# A nanobody against an acidic β-strand surface

An exposed β-strand surface rich in carboxylates poses an awkward chemical problem. Its acidic side chains are well served by water, and a binder that displaces that water must offer something in return, working with scattered nonpolar patches and whatever backbone groups are accessible. The site here was such a surface, on a DUF7513 domain-containing protein from Halanaeroarchaeum.

The target sequence, possibly one domain of the protein: MTNSFLFGIGFRSKTPSFDPDQEIELMVTGKTDEGYIARVGDSILHIEDAPGGAVDTRIRARVIDFDDETHRGTARYIETIGESSF

The starting nanobody (VHH): QVQLQESGGGLVQAGGSLRLSCTASGRISGIRRMGWFRQAPGKEREFVATVIWRNGYTDYADSVKGRFTISRDNAKNTVYLQMNSLKPEDTAVYYCAASEGFYARRAESYQYWGQGTQVTVSS

Co-folded model of the target and the binder:
Amino acid sequence: MTNSFLFGIGFRSKTPSFDPDQEIELMVTGKTDEGYIARVGDSILHIEDAPGGAVDTRIRARVIDFDDETHRGTARYIETIGESSF
Amino acid sequence: QVQLQESGGGLVQAGGSLRLSCTASGRISGIRRMGWFRQAPGKEREFVATVIWRNGYTDYADSVKGRFTISRDNAKNTVYLQMNSLKPEDTAVYYCAASEGFYARRAESYQYWGQGTQVTVSS
Repeated sequence: MTNSFLFGIGFRSKTPSFDPDQEIELMVTGKTDEGYIARVGDSILHIEDAPGGAVDTRIRARVIDFDDETHRGTARYIETIGESSF
Repeated sequence: QVQLQESGGGLVQAGGSLRLSCTASGRISGIRRMGWFRQAPGKEREFVATVIWRNGYTDYADSVKGRFTISRDNAKNTVYLQMNSLKPEDTAVYYCAASEGFYARRAESYQYWGQGTQVTVSS
């Protein structure tokens, strides 16, 4: 499902990259006026279709686009896996 | 600033096909995606399809999946909407839209709009 070790596992990059169509697990870390985001190191994925109250939840999402130069991209929400306690 | 020009609308019988085109001009280097919205009389503008300029990823509203295909020609700065198996419910003004942002399905996420082209599907 995911080949990333970003949450609680050995972290190799401050600005990780993602490939389109990859399914990954993310922590939703915030919400802006435009929608929910997941920050992973200095990379940001904008989360499309996340349910209300998603901040601080762990989700599965499909990567739609990611720009390796800006380290910004979009992923589409698939499902909520759990909630973080801190 | 980006200008968008649609073409290809018209009148067609149910079950028929149309192909819409939209050409972008101006300062287009910041565009991340282009897509189509439509607005039927008395209804709000709704998402139809989008394509990501850089990687070709496409997304569709459920109501058009399997019938409509969006495609791009990066050399001509043009997107196309092939509309097959048209139904009277597809009657609407179709708007080409372009976005520099990260979200695809909401009209407020798109900064640039064409003037629209009418598609009318008769029964």

All structures and binding effects described here were computed and would need confirming by experiment. Numbering runs sequentially along each chain and follows no antibody scheme. Each mutant was made from, and compared with, the best design so far, called the parent.

In the starting model, the nanobody's CDR2 lay against target I64 through D67, using I52, R54 and Y57. Its CDR3 set F102 and Y103 around target H46 and made backbone hydrogen bonds to target T74 and E48.

## The CDR2 contact and the CDR3 aromatic pair

I52M, in CDR2, was predicted to be tolerated, with no real gain, so the parent stayed. Isoleucine had rested against target I64 and D65, whereas methionine kept only the D65 contact. A flexible, nonpolar chain of similar volume could apparently be accommodated here.

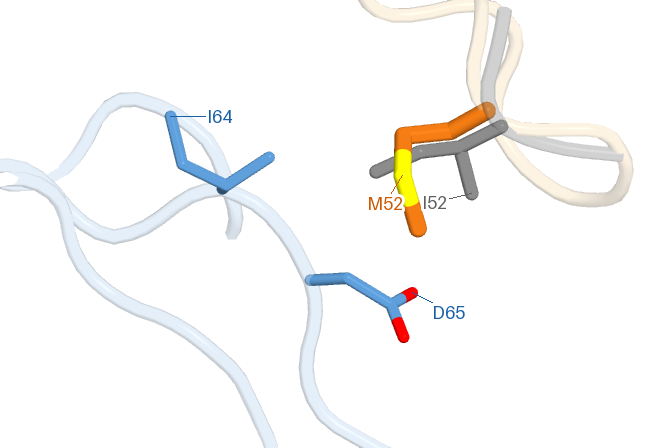
I52M beside target I64 and D65, with the old side chain in gray, the new one in orange and target residues in blue. Here and below, any dashes link polar atoms that lie close in one sampled model; only those that persist from model to model count as bonds in the text.

Combining I52L with the CDR3 change Y103G was predicted to be severely damaging. In the parent, Y103 lay against target E34, G35, H46, I47 and E48 and hydrogen-bonded to the backbone of target Y36. The mutant could not be placed reliably on the target. Glycine removes the whole ring and loosens the loop, making it the likelier culprit, although leucine's share was not isolated.

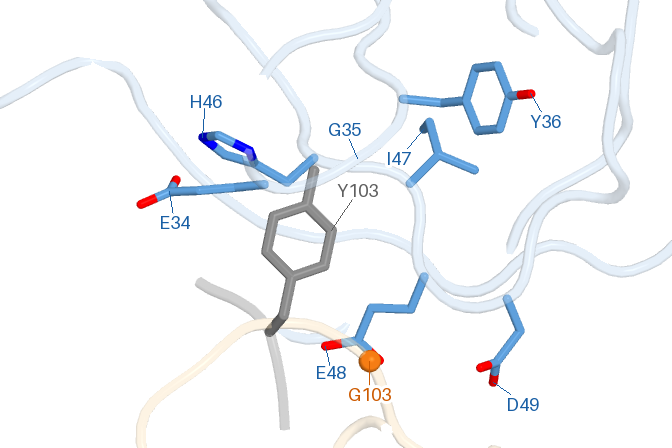
Y103G among target E34, G35, Y36 and H46 through D49.

R54H, in CDR2, came out as tolerated in the prediction and was not carried forward. Arginine had formed a salt bridge with target D65, hydrogen-bonded to the F66 backbone and leaned on D67; histidine made no lasting contact. Binder D59 and K65 also came near like charges, target E48 and R76 respectively. The contacts do not explain why this cost so little, though exposed salt bridges often barely repay their desolvation.

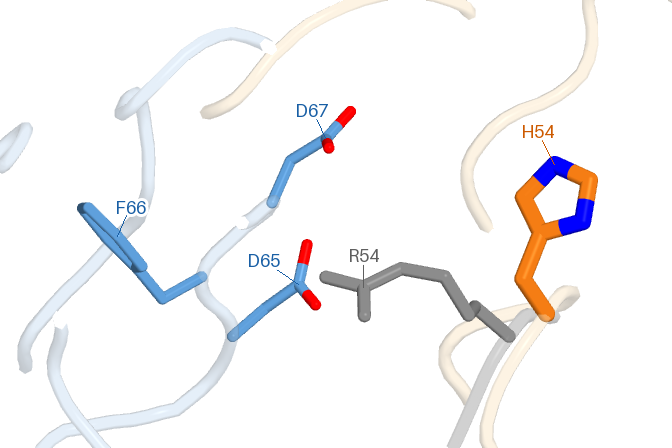
R54H next to target D65, F66 and D67.

For F102L, in CDR3, the prediction was severe damage. The phenylalanine had sat against target H46, R72 and G73, with its backbone hydrogen-bonded to T74, and with leucine no dependable binding arrangement emerged. Hydrophobicity alone therefore seemed insufficient. A flat ring probably suits the histidine, arginine and glycine surface better than a branched aliphatic group does.

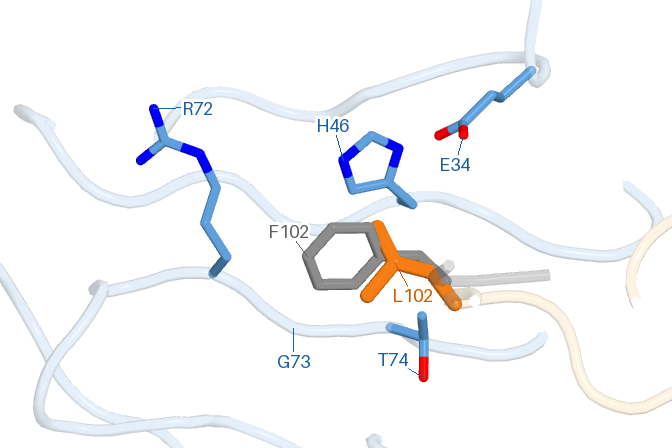
F102L with target E34, H46, R72, G73 and T74.

The double change F102I and Y103I was predicted to be damaging. It removed both rings that had flanked target H46, along with the tyrosine hydroxyl, and left the docking uncertain. The result fitted a preference for aromatic side chains, without showing how the loss was divided between the positions.

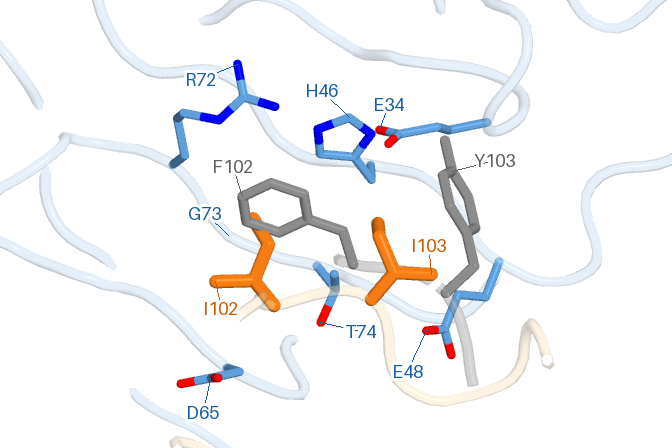
F102I and Y103I with target residues including E34, H46, E48, R72 and T74.

## Around target I64 and E48

Y57F in CDR2, together with R105T in CDR3, was damaging by prediction. In the parent, Y57 touched target I64, and the backbone of R105 hydrogen-bonded to target E48. In principle phenylalanine could preserve the first interaction and threonine the second, so the old contacts offered no clear explanation, and the mutant gave no trustworthy complex to inspect.

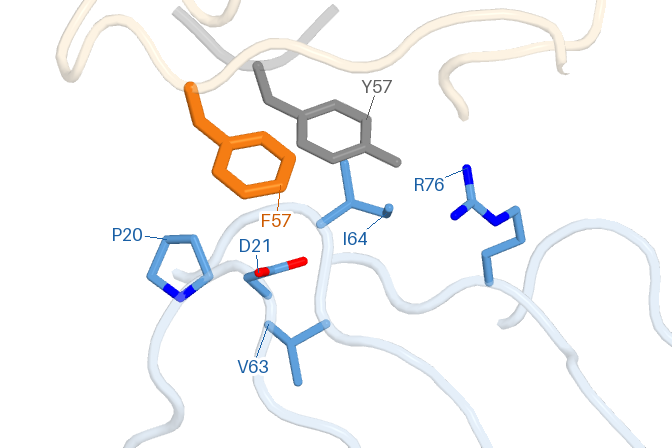
Y57F near target P20, D21, V63, I64 and R76.

Pairing Y57F with the CDR3 change R106P was also predicted to be damaging. R106 had only grazed target E34, and the mutant's position on the target was again unresolved. The shared Y57F cast suspicion on the missing hydroxyl, but it was never tested alone, and proline could have distorted CDR3 independently.

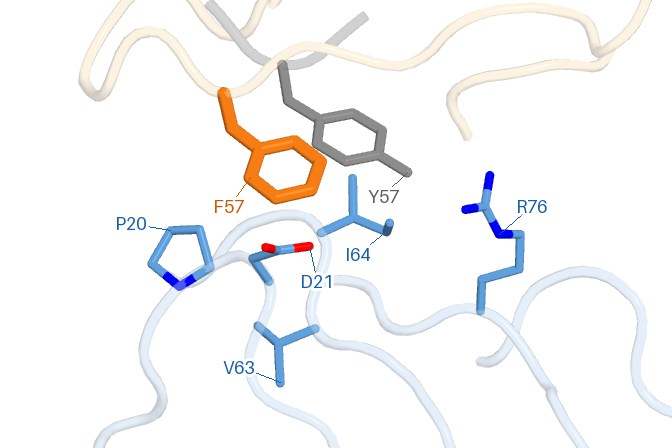
Y57F and the surrounding target P20, D21, V63, I64 and R76.

I52H with Y103S was predicted to do severe damage. A polar ring replaced the aliphatic contact with target I64 and D65, while serine was presumably too short to span the surface between target G35 and E48 as tyrosine had. No reliable complex was obtained, and either change could have contributed.

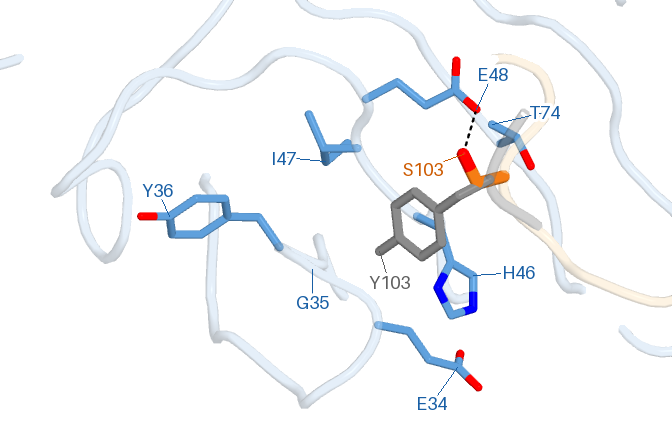
Y103S with target E34 through Y36, H46 through E48, and T74.

R105N alone was predicted to be tolerated, leaving the parent in place. Asparagine retained the backbone hydrogen bond to target E48, settled against that residue and added a hydrogen bond to target D49. Since losing the positive charge made little difference, the main chain may have been the more useful part of this residue.

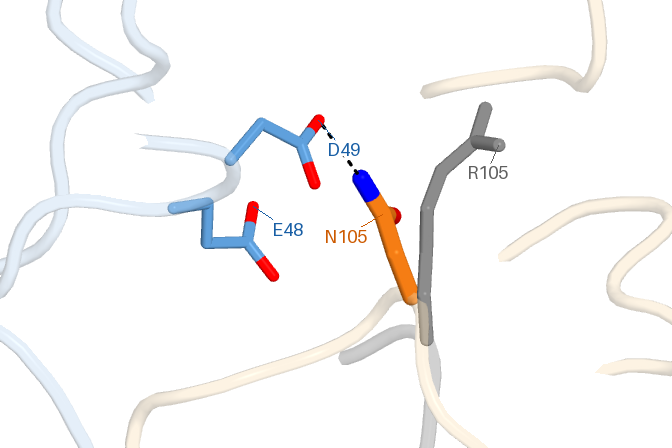
R105N beside target E48 and D49.

The CDR2 changes R54K and D59E were together computed to be tolerated, and neither was kept. Lysine gave up arginine's bonds to target D65 and F66 and merely brushed D67. At binder position 59, where aspartate had scarcely reached target R76, the longer glutamate formed a salt bridge with it and touched I64, but also approached the negative charge of E48. Gains and losses may have cancelled, or all may have been small.

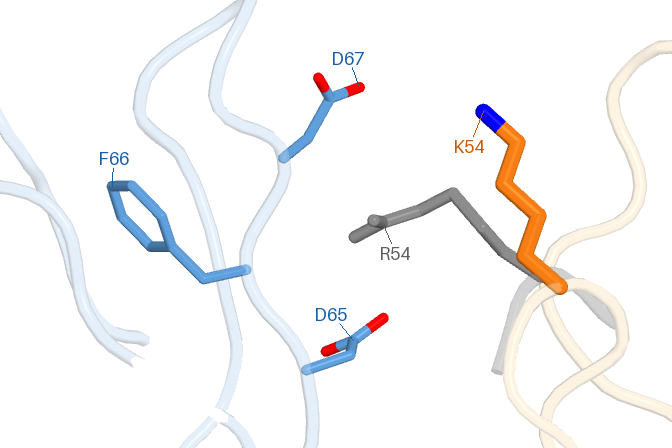
R54K alongside target D65, F66 and D67.

On its own, I52R was predicted to be severely damaging. The isoleucine contact with target I64 and D65 gave way to a complex that could not be modelled with confidence. Arginine might look a natural partner for the nearby aspartates, but its length and the cost of partly burying its charge probably outweighed any attraction.

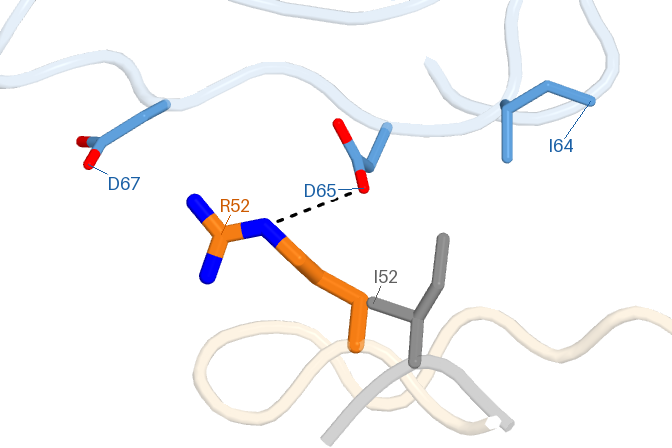
I52R with target I64, D65 and D67.

## Around target T74 and the neighbouring strands

R33F in CDR1, combined with F102Y in CDR3, was predicted to be advantageous, and this mutant became the parent. F33, like the arginine before it, made only glancing contact with target T74. Y102 kept the contacts with target H46, R72 and G73 and the backbone bond to T74, while binder Y103 gained a hydrogen bond to the backbone of target G35. These modest differences did not reveal which change mattered.

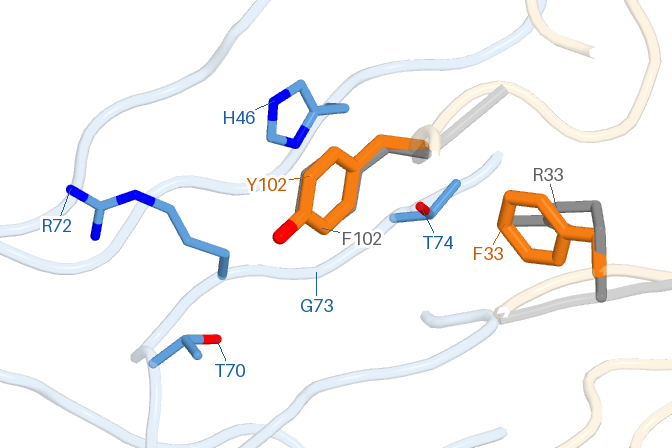
R33F and F102Y with target H46, T70, R72, G73 and T74.

On this parent, I52R plus the CDR3 change A104R was severely damaging in the prediction. I52 had contacted target I64 and D65, and the A104 backbone had bonded to target E48; the mutant had no well-defined placement. Because I52R alone had been so harmful in the earlier parent, little could be concluded about A104R.

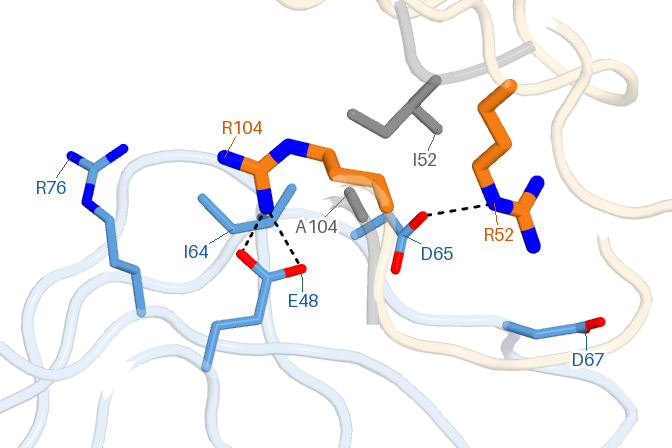
I52R and A104R with target E48, I64, D65, D67 and R76.

Y102P was predicted to be highly damaging. Proline kept the backbone hydrogen bond to target T74 and touched E34 and H46, but lost R72 and G73. A new hydrogen bond from binder R32 to target T74 did not compensate. As with leucine, the missing aromatic face was a plausible cause, perhaps compounded by proline's constraint on the loop.

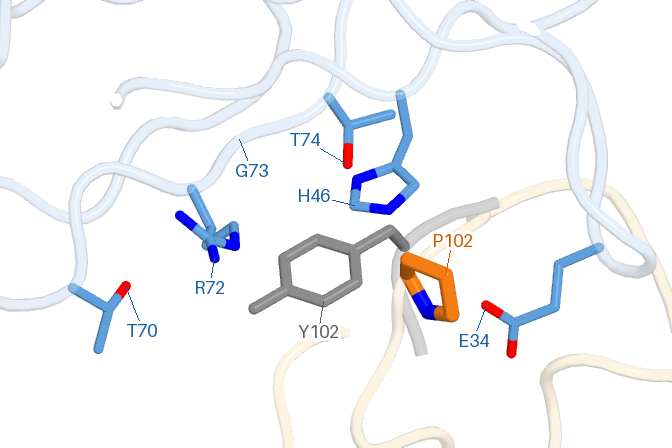
Y102P among target E34, H46, T70, R72, G73 and T74.

The reversion Y102F was predicted to be tolerated, and the parent kept its tyrosine. Phenylalanine made the same contacts with target H46, R72, G73 and T74, although binder Y103 lost its bond to the target G35 backbone. The hydroxyl at 102 thus seemed dispensable, which pointed to R33F as the likelier source of the earlier gain.

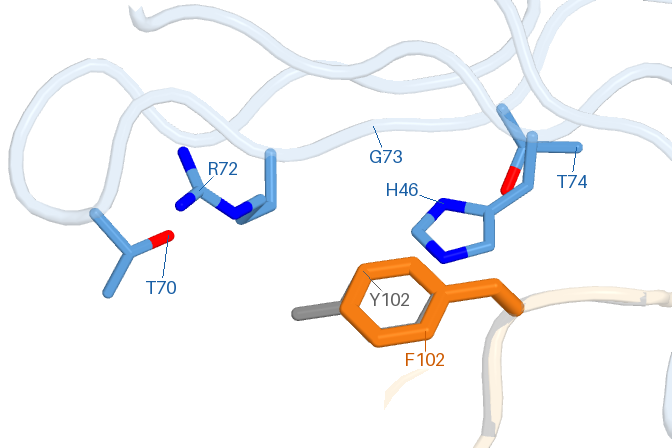
Y102F against target H46, T70, R72, G73 and T74.

## The patches at target I64 and G35

I52V was predicted to be advantageous and was carried into a new parent. Valine, one methylene smaller, still met target I64 and D65, and the gains appeared elsewhere: binder F33 closed onto target T74, binder N55 reached target P20, and binder Y57 hydrogen-bonded to target D21. Trimming the side chain may have let the surrounding loops seat more closely.

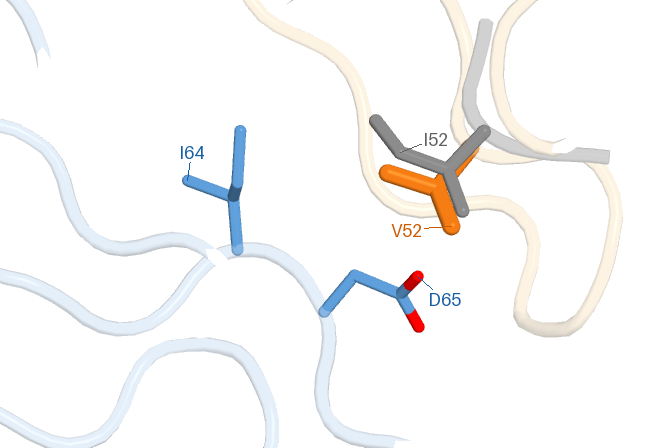
I52V beside target I64 and D65.

With V52Y, the predicted effect was severely damaging. Tyrosine still touched target I64 and D65, but binder F33 and N55 lost their contacts with target T74 and P20. Binder R54 also lost its salt bridge to target D65, while binder R32 gained one. The rigid ring probably propped the interface open, something a flexible methionine could have avoided.

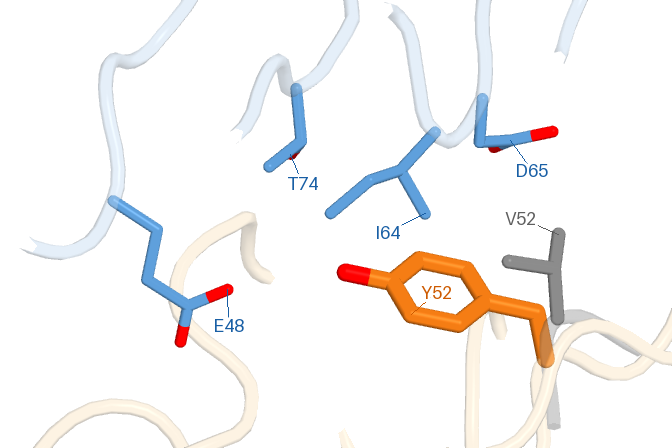
V52Y with target E48, I64, D65 and T74.

Y103Q was predicted to cause severe damage. In this parent, tyrosine covered target E34, G35, H46 and E48 and bonded to the Y36 backbone. Glutamine hydrogen-bonded to the backbones of target E34 and I47 and stayed against E34 and E48, but abandoned G35, Y36 and H46. Binder F33 also left target T74, and binder R32 gained a salt bridge to target D65. New polar bonds apparently could not replace the ring's broad coverage.

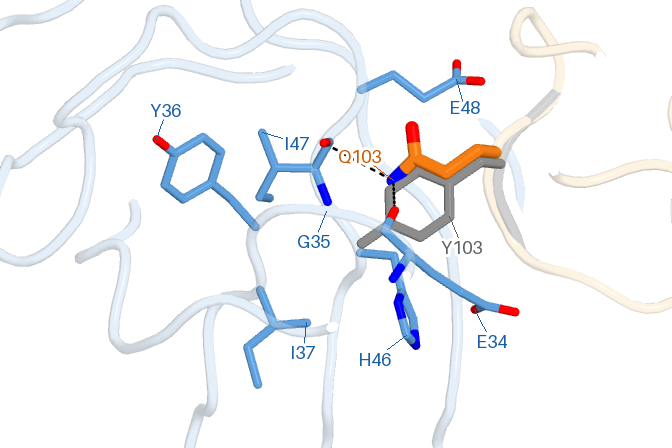
Y103Q among target E34 through I37 and H46 through E48.

## The interface as a whole

The best design carried R33F, I52V and F102Y. Its predicted binding was far better than that of the starting nanobody, with moderate confidence in the modelled interface.

Its sequence: QVQLQESGGGLVQAGGSLRLSCTASGRISGIRFMGWFRQAPGKEREFVATVVWRNGYTDYADSVKGRFTISRDNAKNTVYLQMNSLKPEDTAVYYCAASEGYYARRAESYQYWGQGTQVTVSS

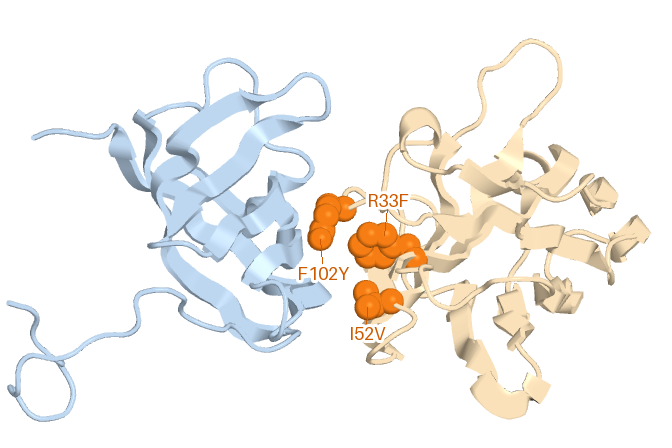
The whole final complex, with the target in pale blue, the binder in pale orange and side chains that differ from the start as orange spheres.

The predictions favored an interface carried by two aromatic residues in CDR3. Binder position 102 accepted phenylalanine or tyrosine against target H46, R72 and G73, while 103 did best as tyrosine, lying across target G35 and H46 and bonding to the Y36 backbone. Main-chain hydrogen bonds from binder 102, 104 and 105 tied the loop to target T74 and E48.

Outside CDR3, they favored a compact nonpolar residue at binder 52, with valine the best of those tried, and probably phenylalanine at 33 beside target T74. Tyrosine at 57 looked worth keeping, though it was changed only in double mutants. Binder R54, D59 and R105 all formed salt bridges in the final model, yet each had accepted a substitution in the starting design.

The changes to avoid, by these predictions, were removing either CDR3 ring and putting arginine or a bulky ring at 52. For all its acidity, this surface appeared to reward close fit and aromatic coverage more than positive charge.